# Nanobody mutations against a bacterial thioredoxin-like fold protein

Target, a bacterial thioredoxin-like fold domain-containing protein: MVKVEVFSSPGCGKCAQAKNMLKTIVEEMGQGRITWRDVNILEEMDYAVELGVMSSPAIAIDGKLAFSSLPSPDKLRTELGKRLV

Starting nanobody (VHH): EVQLVESGGRLVRTGGSLRLSCAASGFTFSTNVMGWFRQAPGKEREVVAAIDSSGNPIWHADFVKGRFTISRDNAKNTVYLQMNSLKPEDTAVYYCAALLYDDDYYSYWYWGQGTQVTVSS

The two are predicted to dock like this:
């Protein structure tokens, strides 16, 4: 099970895009193989800083920062695909 | 241009108190979340405390355990960190930070240059 975390902040318009993109990709790639959650950086500030999240949106995969900004859908598919093999 | 200028860091004895100040300019101060971070030599930067635009603290690190209080004065564009019961482990550069948004609606932390706090035994 691949665990994906999207880091967001209040008022972050790109964070909504990141969440929508992630929902679409999870539905197409691996129902039951990928889980995801939204991490509000103001509620988990120590975790976000520990991972090196300095801006939002950011995406971590299996507890490690994978993207520090909104990636293209193809880049996200590629990184998730590496974990599903 | 955004500027955050910290002041008030100095050498203090264990058990002492210190108040840090951060003067902000170049953005609408009254609408931003503000915070204090710190970085000790050889360690990664860590969050200390955060405060919302209305002056309500919204975060504090477990290691402060009520010893530090963040506050702000929107009329003066200033955020403060009151530090009590200081310990040698609190020795670090303390950074004021603002959560800002760019034109593409990304959010990011912007830091000042920092102020050195040294706590002696």
């Amino acid at each position: 099970m691949v665990k994906v975390e999207v880091f967001s902040s209040p008022g972050c318009g790109k964070c909504a895009q990141a969440k929508n993109m992630l929902k679409t990709i999870v539905e197409e790639m691996g129902q039951g193989r990928i889980t995801w959650r939204d991490v509000n950086i103001l509620e988990e500030m120590d975790y976000a800083v520990e991972l090196g999240v300095m801006s939002s949106p950011a995406i971590a995969i299996d507890g490690k920062l994978a993207f520090s900004s909104l990636p293209s859908p193809d880049k996200l598919r590629t990184e998730l695909g590496k974990r599903l093999v | 241009e955004v500027q955050l200028v910290e002041s008030g860091g100095r050498l203090v004895r264990t058990g002492g108190s210190l108040r840090l100040s951060c003067a902000a300019s170049g953005f609408t101060f009254s609408t931003n979340v503000m915070g204090w971070f710190r970085q000790a030599p050889g360690k990664e930067r860590e969050v200390v405390a955060a405060i919302d635009s209305s002056g309500n603290p919204i975060w504090h690190a477990d290691f402060v355990k009520g010893r530090f209080t963040i506050s702000r004065d929107n009329a003066k564009n200033t955020v403060y960190l009151q530090m009590n019961s200081l310990k040698p482990e609190d020795t670090a550069v303390y950074y004021c930070a603002a959560l800002l948004y760019d034109d593409d609606y990304y959010s990011y932390w912007y830091w000042g240059q920092g102020t050195q706090v040294t706590v002696s035994s």

Numbering is sequential along each chain, without an antibody scheme. Every structure, gain and loss described here is a computational estimate, and none is measured.

The site has two parts. A helical patch around target L42, M45 and D46 meets the binder's CDR1, CDR2 and framework. CDR3 lies against target segments S9–K14 and M54–P57, where binder Y105, S107 and W109 make backbone hydrogen bonds and Y106 reaches target S69 and L70. Each trial is compared with the parent, the best design so far.

## Trial 1: Y101→V

Scoring Y101→V suggests better binding to the target. In CDR3, Y101 hydrogen-bonds to the backbone of target P10 and lies against G11 and C12, whereas valine only grazes G11. Binder Y105 gains a backbone bond to target K14, and binder S107 trades its side-chain bond to target S56 for contact with C12. The smaller residue may let the loop settle differently. V101 is carried forward.

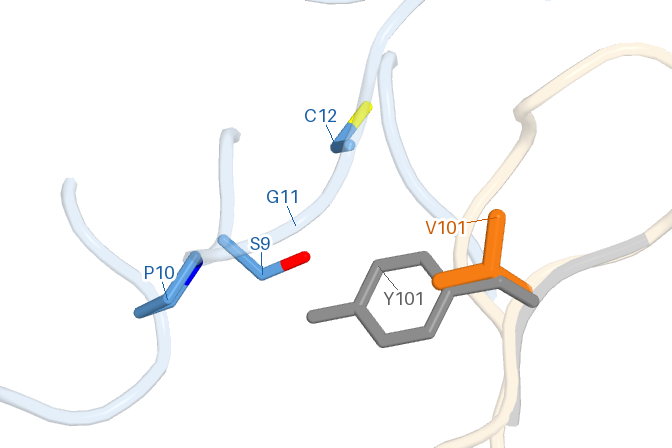
Y101→V beside target S9 through C12, with the old side chain gray, the new one orange and target residues blue. These views use one predicted model apiece and draw its polar contacts as dashes; the text goes by what most predictions agree on, which may be fewer bonds.

## Trial 2: Y106→P

Provided Y106→P is present, the binder's hold is predicted to loosen sharply. The CDR3 tyrosine rests against target K14, P57, S69 and L70, and the variant cannot be placed reliably. Proline removes the aromatic ring and constrains the backbone, either of which could disrupt this fit.

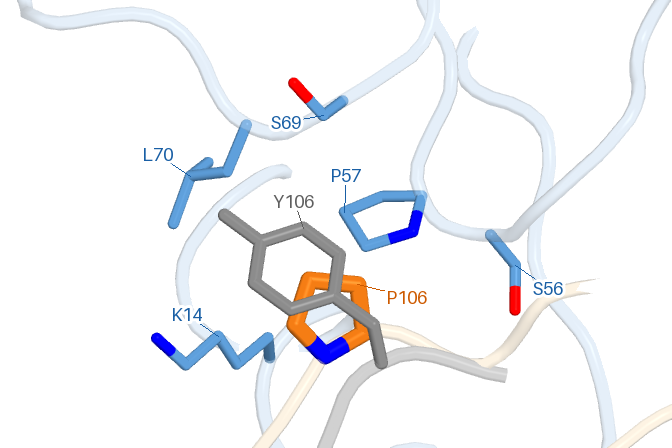
Y106→P with target K14, S56, P57, S69 and L70.

## Trial 3: P57→I

With P57→I in CDR2, the binder is predicted to fall far below the parent. Binder P57 has no consistent target contact, yet its replacement leaves the binding geometry uncertain. The contacts do not explain this loss.

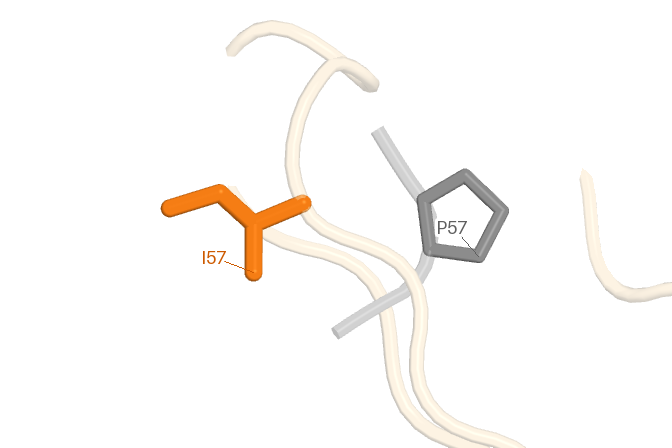
Binder P57→I overlaid on the parent's pose, with no target residue near enough to draw.

## Trial 4: Y106→W

If Y106→W is engineered into this binder, the target is expected to find it a much looser partner. Tryptophan touches target S56 and P57 but gives up K14, S69 and L70. Aromatic character alone seems insufficient, and the larger ring system may be a poor shape for this surface.

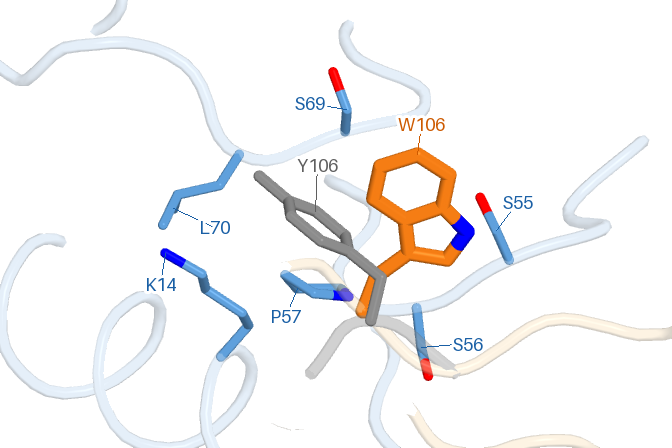
Y106→W among target K14, S55, S56, P57, S69 and L70.

## Trial 5: P57→I/Y108→K

Modelling P57→I/Y108→K suggests far poorer binding. In CDR3, Y108 lies against target S55, but no dependable pose emerges to show where the new residues go. P57→I alone already fares badly on this parent, so the lysine's own effect is unclear.

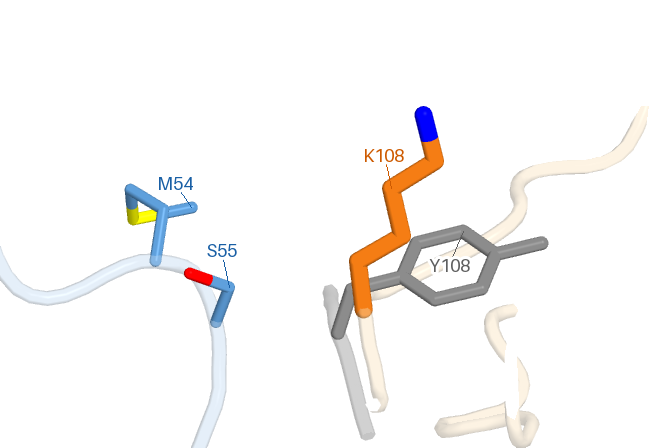
Y108→K beside target M54 and S55.

## Trial 6: T31→R/P57→I/L99→F

With T31→R/P57→I/L99→F present, the modelled hold loosens greatly. In CDR3, L99 only brushes target S9, I41 and L42, while phenylalanine presses on S9, I41, S55 and S56. Binder I57 reaches target L42, and position 31 in CDR1 stays out of steady contact. The pose shifts, however, and binder Y105 loses its backbone bond to target G13. The new packing may come at the expense of the existing fit.

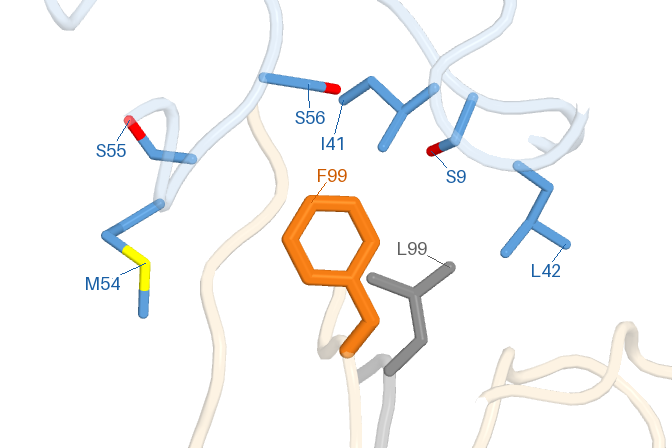
L99→F with target S9, I41, L42 and M54 through S56.

## Trial 7: T31→R/L99→F/V101→Y

Carrying T31→R/L99→F/V101→Y, the binder is predicted to underperform the parent. F99 and Y101 firm up light contacts, with target S9, I41 and L42 and with G11 respectively, while binder R31 finds no partner. Binder D104 now bonds to the backbone of target G13 and K14, and binder Y105 loses G13, suggesting that the loop slips. Undoing Y101→V plausibly contributes.

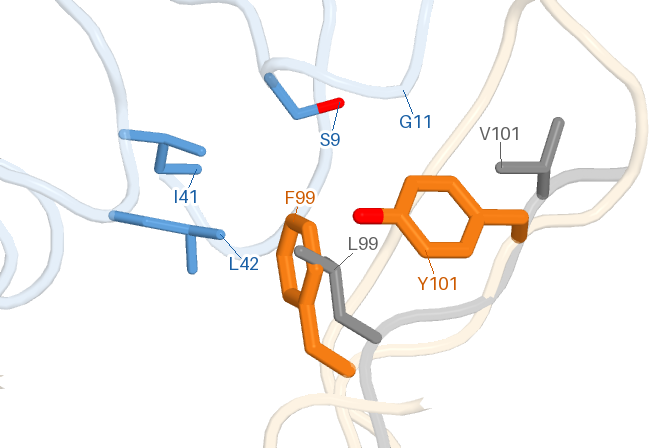
L99→F and V101→Y near target S9, G11, I41 and L42.

## Trial 8: W109→Y

If W109→Y is introduced, the target is predicted to find the binder a far weaker partner. This CDR3 tryptophan covers target M45 and shares a backbone bond with M54. The tyrosine variant has no trustworthy placement, perhaps because its smaller, more polar ring covers the methionine less well.

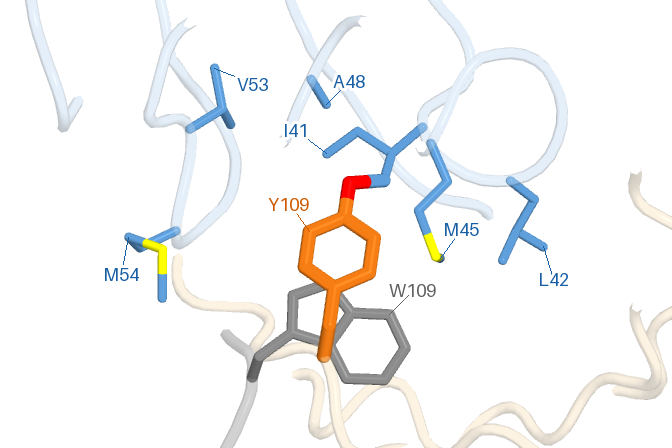
W109→Y with target I41, L42, M45, A48, V53 and M54.

## Trial 9: S53→G/S107→G

Scoring S53→G/S107→G predicts better binding. Position 53 in CDR2 has no regular contact before or after. In CDR3, G107 gives up serine's hydrogen bond to target S9 and contact with C12, but keeps the backbone pairing with S56 and adds another bond to that residue. Binder L99 also settles against target S9. Glycine may allow a closer approach, though neither mutation is tested alone. Both join the parent.

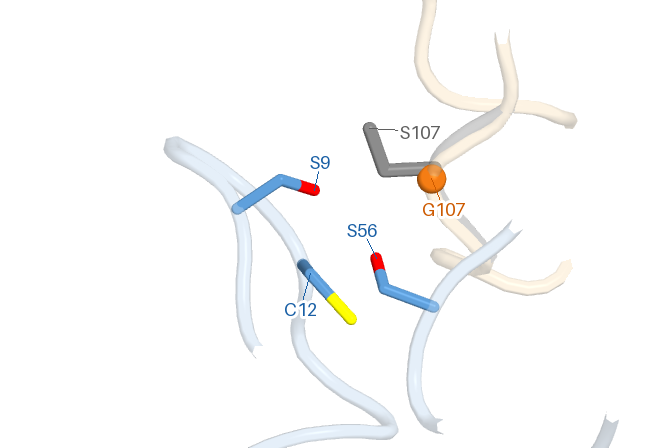
S107→G beside target S9, C12 and S56.

## Trial 10: L99→F/Y105→G/Y108→K

Provided L99→F/Y105→G/Y108→K is present, the hold is expected to loosen. F99 keeps target S9 but loses L42. Binder G105 retains the backbone bonds to target G13 and K14 without tyrosine's packing, and binder K108 only skims target M54 and S55. Thinner packing across CDR3 may explain the decline, but no single mutation can be blamed.

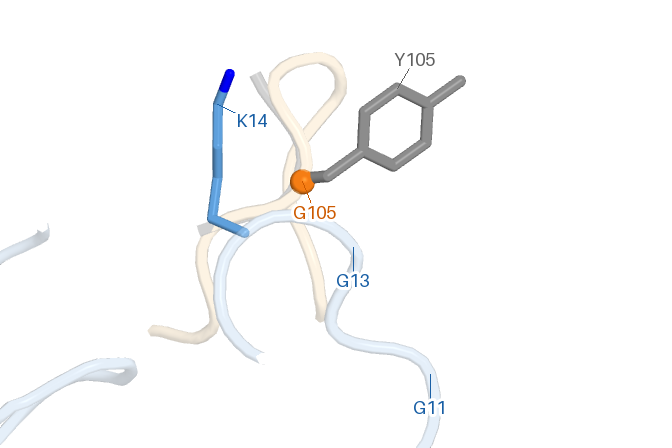
Y105→G with target G11, G13 and K14.

## Trial 11: Y108→F

With Y108→F in place, predicted binding falls far short of the parent's. Only a hydroxyl is removed from the ring that meets target S55, yet the pose becomes unreliable. That hydroxyl has no identified bond to the target, so the contacts leave this unexplained.

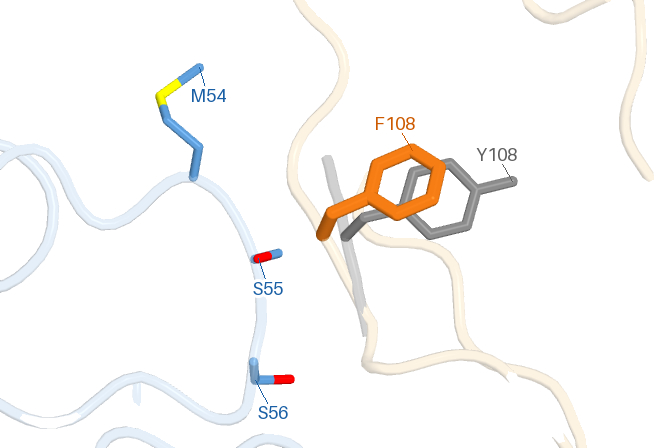
Y108→F near target M54, S55 and S56.

## Trial 12: Y106→L/Y108→V

Engineering in Y106→L/Y108→V is expected to make the binder a much looser partner. Smaller aliphatic groups replace the rings that meet target K14, S55, P57, S69 and L70, and no clear binding mode remains. They may lack the reach to span that surface.

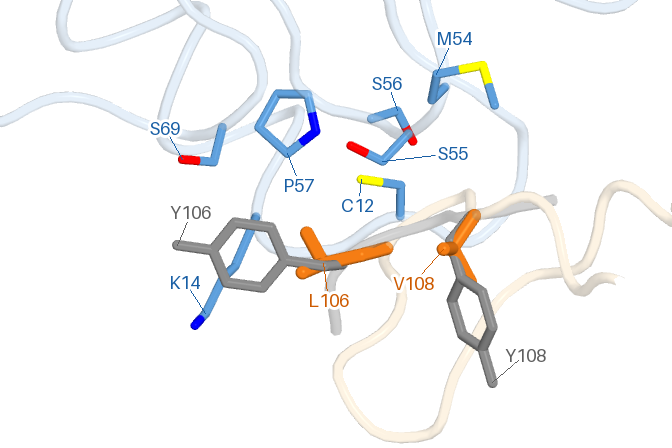
Y106→L and Y108→V with target residues including K14, S55, P57 and S69.

## Trial 13: A50→I/Y106→F/Y108→W

Modelling A50→I/Y106→F/Y108→W suggests much poorer binding. In CDR2, A50 sits against target M45, where isoleucine adds bulk. Both CDR3 positions stay aromatic, yet the complex is too uncertain to assign new contacts or separate the causes.

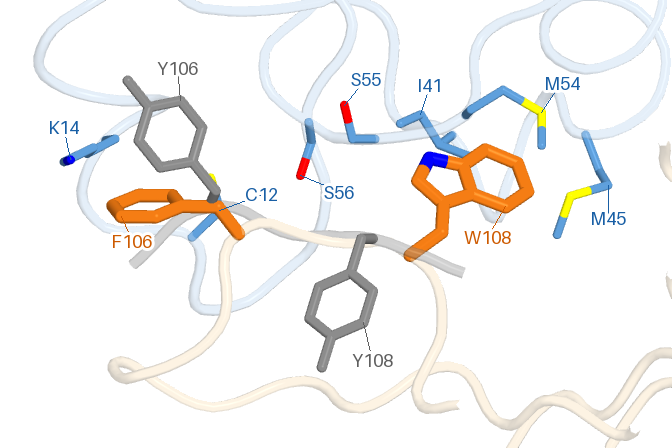
Y106→F and Y108→W with target residues including C12, K14, M54, S55 and S56.

## Trial 14: A50→L/D104→E

Once A50→L/D104→E is present, the computed hold weakens sharply. In the parent, A50 contacts target M45, while D104 in CDR3 scarcely reaches target K14. The variant has no well-defined pose. Crowding at position 50 would fit this trial and the previous one, although neither isolates it.

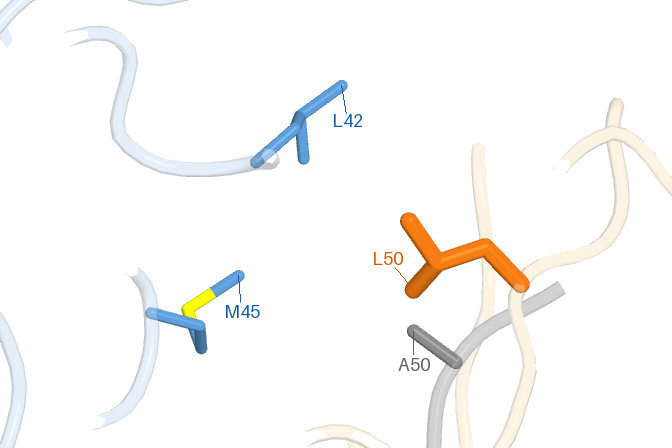
A50→L beside target L42 and M45.

## Trial 15: W59→Y/Y108→L

With W59→Y/Y108→L in place, the binder is predicted to trail the parent by a wide margin. W59 in CDR2 spreads over target E43, M45 and D46, and tyrosine offers less surface. Leucine also removes the ring beside target S55. Either could matter, since the variant's position cannot be established.

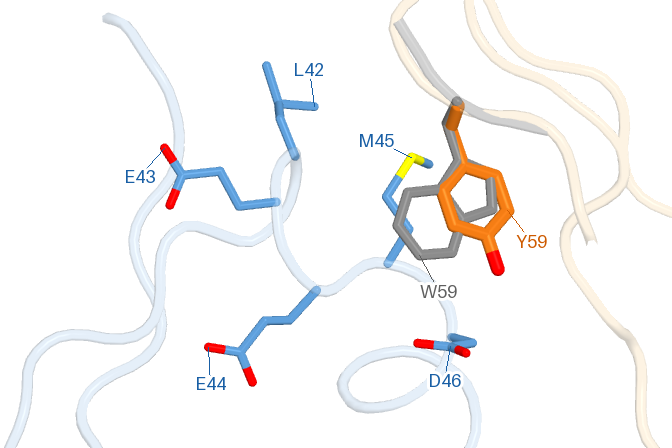
W59→Y overlaid on the parent's pose, beside target L42 through D46.

## Trial 16: Y105→G

If Y105→G is made alone, the target is expected to find the binder a far looser partner. Y105 leans on target G13 and bonds through its backbone to G13 and K14. Glycine can make those bonds, as in trial 10, but here the pose is in doubt. Lost packing or added flexibility may be costly in this background.

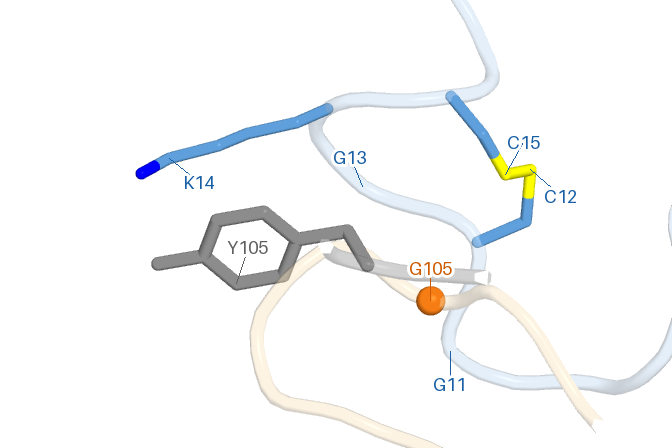
Y105→G alongside target G11 through C15.

## Trial 17: P57→I/Y105→G/Y108→K

Scoring P57→I/Y105→G/Y108→K predicts better binding. Unlike proline, I57 lies against target L42 and E43. Binder G105 keeps the backbone bonds to target G13 and K14, while binder K108 only grazes target S55. Binder D52 gains target L42, binder W59 hydrogen-bonds to target D46, and binder F37 moves from target V49 to M54, although binder A50 loses target M45.

Each mutation has appeared in a losing variant, so the gain seems to depend on their combination, possibly helped by G53 and G107. A more flexible CDR3 might let CDR2 engage the helical patch differently. All three are kept.

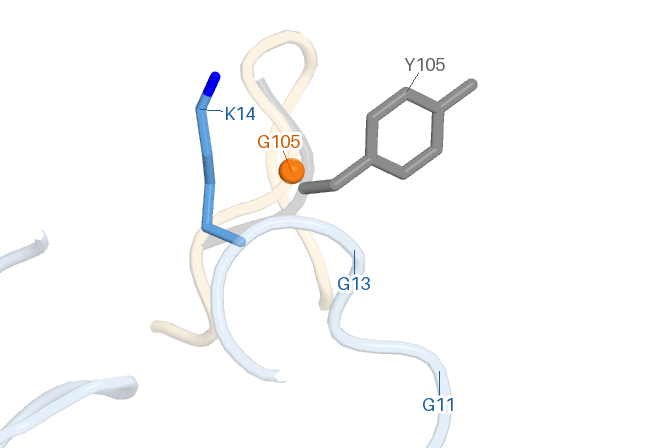
Y105→G near target G11, G13 and K14.

## Trial 18: G105→F

Provided G105→F is present, the hold is predicted to loosen greatly. Phenylalanine keeps the backbone bonds and restores packing against target G13, but binder D52 loses target L42 and binder I57 loses target E43. Since earlier parents accommodate tyrosine here, a ring may conflict specifically with the new arrangement.

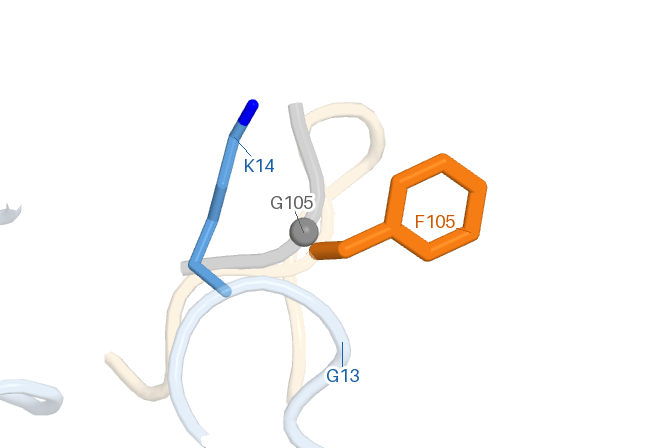
G105→F beside target G13 and K14.

## The resulting design

The best design comes from trial 17 and carries S53→G/P57→I/Y101→V/Y105→G/S107→G/Y108→K. It is predicted to bind far better than the start, with a confidently modelled interface.

Final sequence: EVQLVESGGRLVRTGGSLRLSCAASGFTFSTNVMGWFRQAPGKEREVVAAIDGSGNIIWHADFVKGRFTISRDNAKNTVYLQMNSLKPEDTAVYYCAALLVDDDGYGKWYWGQGTQVTVSS

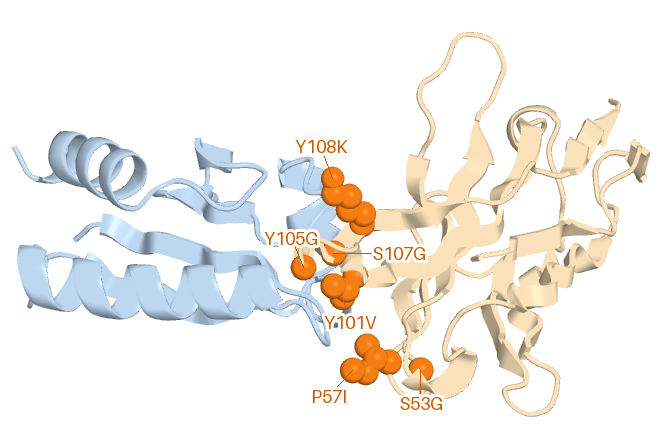
The final complex, with the target pale blue, the binder pale orange and side chains that differ from the start as orange spheres.

## What this target wants from a binder

The predictions favor a CDR3 whose backbone bonds to target G13, K14 and S56 through binder positions 105 and 107. Small residues suit parts of this loop: valine at 101, glycine at 107 (tested only with G53), and glycine at 105 when I57 and K108 accompany it.

They also favor keeping the binder's large aromatics: Y106 against target K14, P57, S69 and L70, W109 by target M54 and, on less direct evidence, W59 across target M45, D46 and V49. Hydrophobic binder residues V33 and I57 cover target L42.

The changes to avoid are replacing Y106 or W109 and adding a ring back at 105 in the final arrangement. Larger residues at binder positions 50 and 99 appear only in losing combinations, and Y108 is best retained unless it becomes lysine alongside I57 and G105. Extra local contact does not reliably improve predicted binding, so CDR2 and CDR3 mutations are best judged together.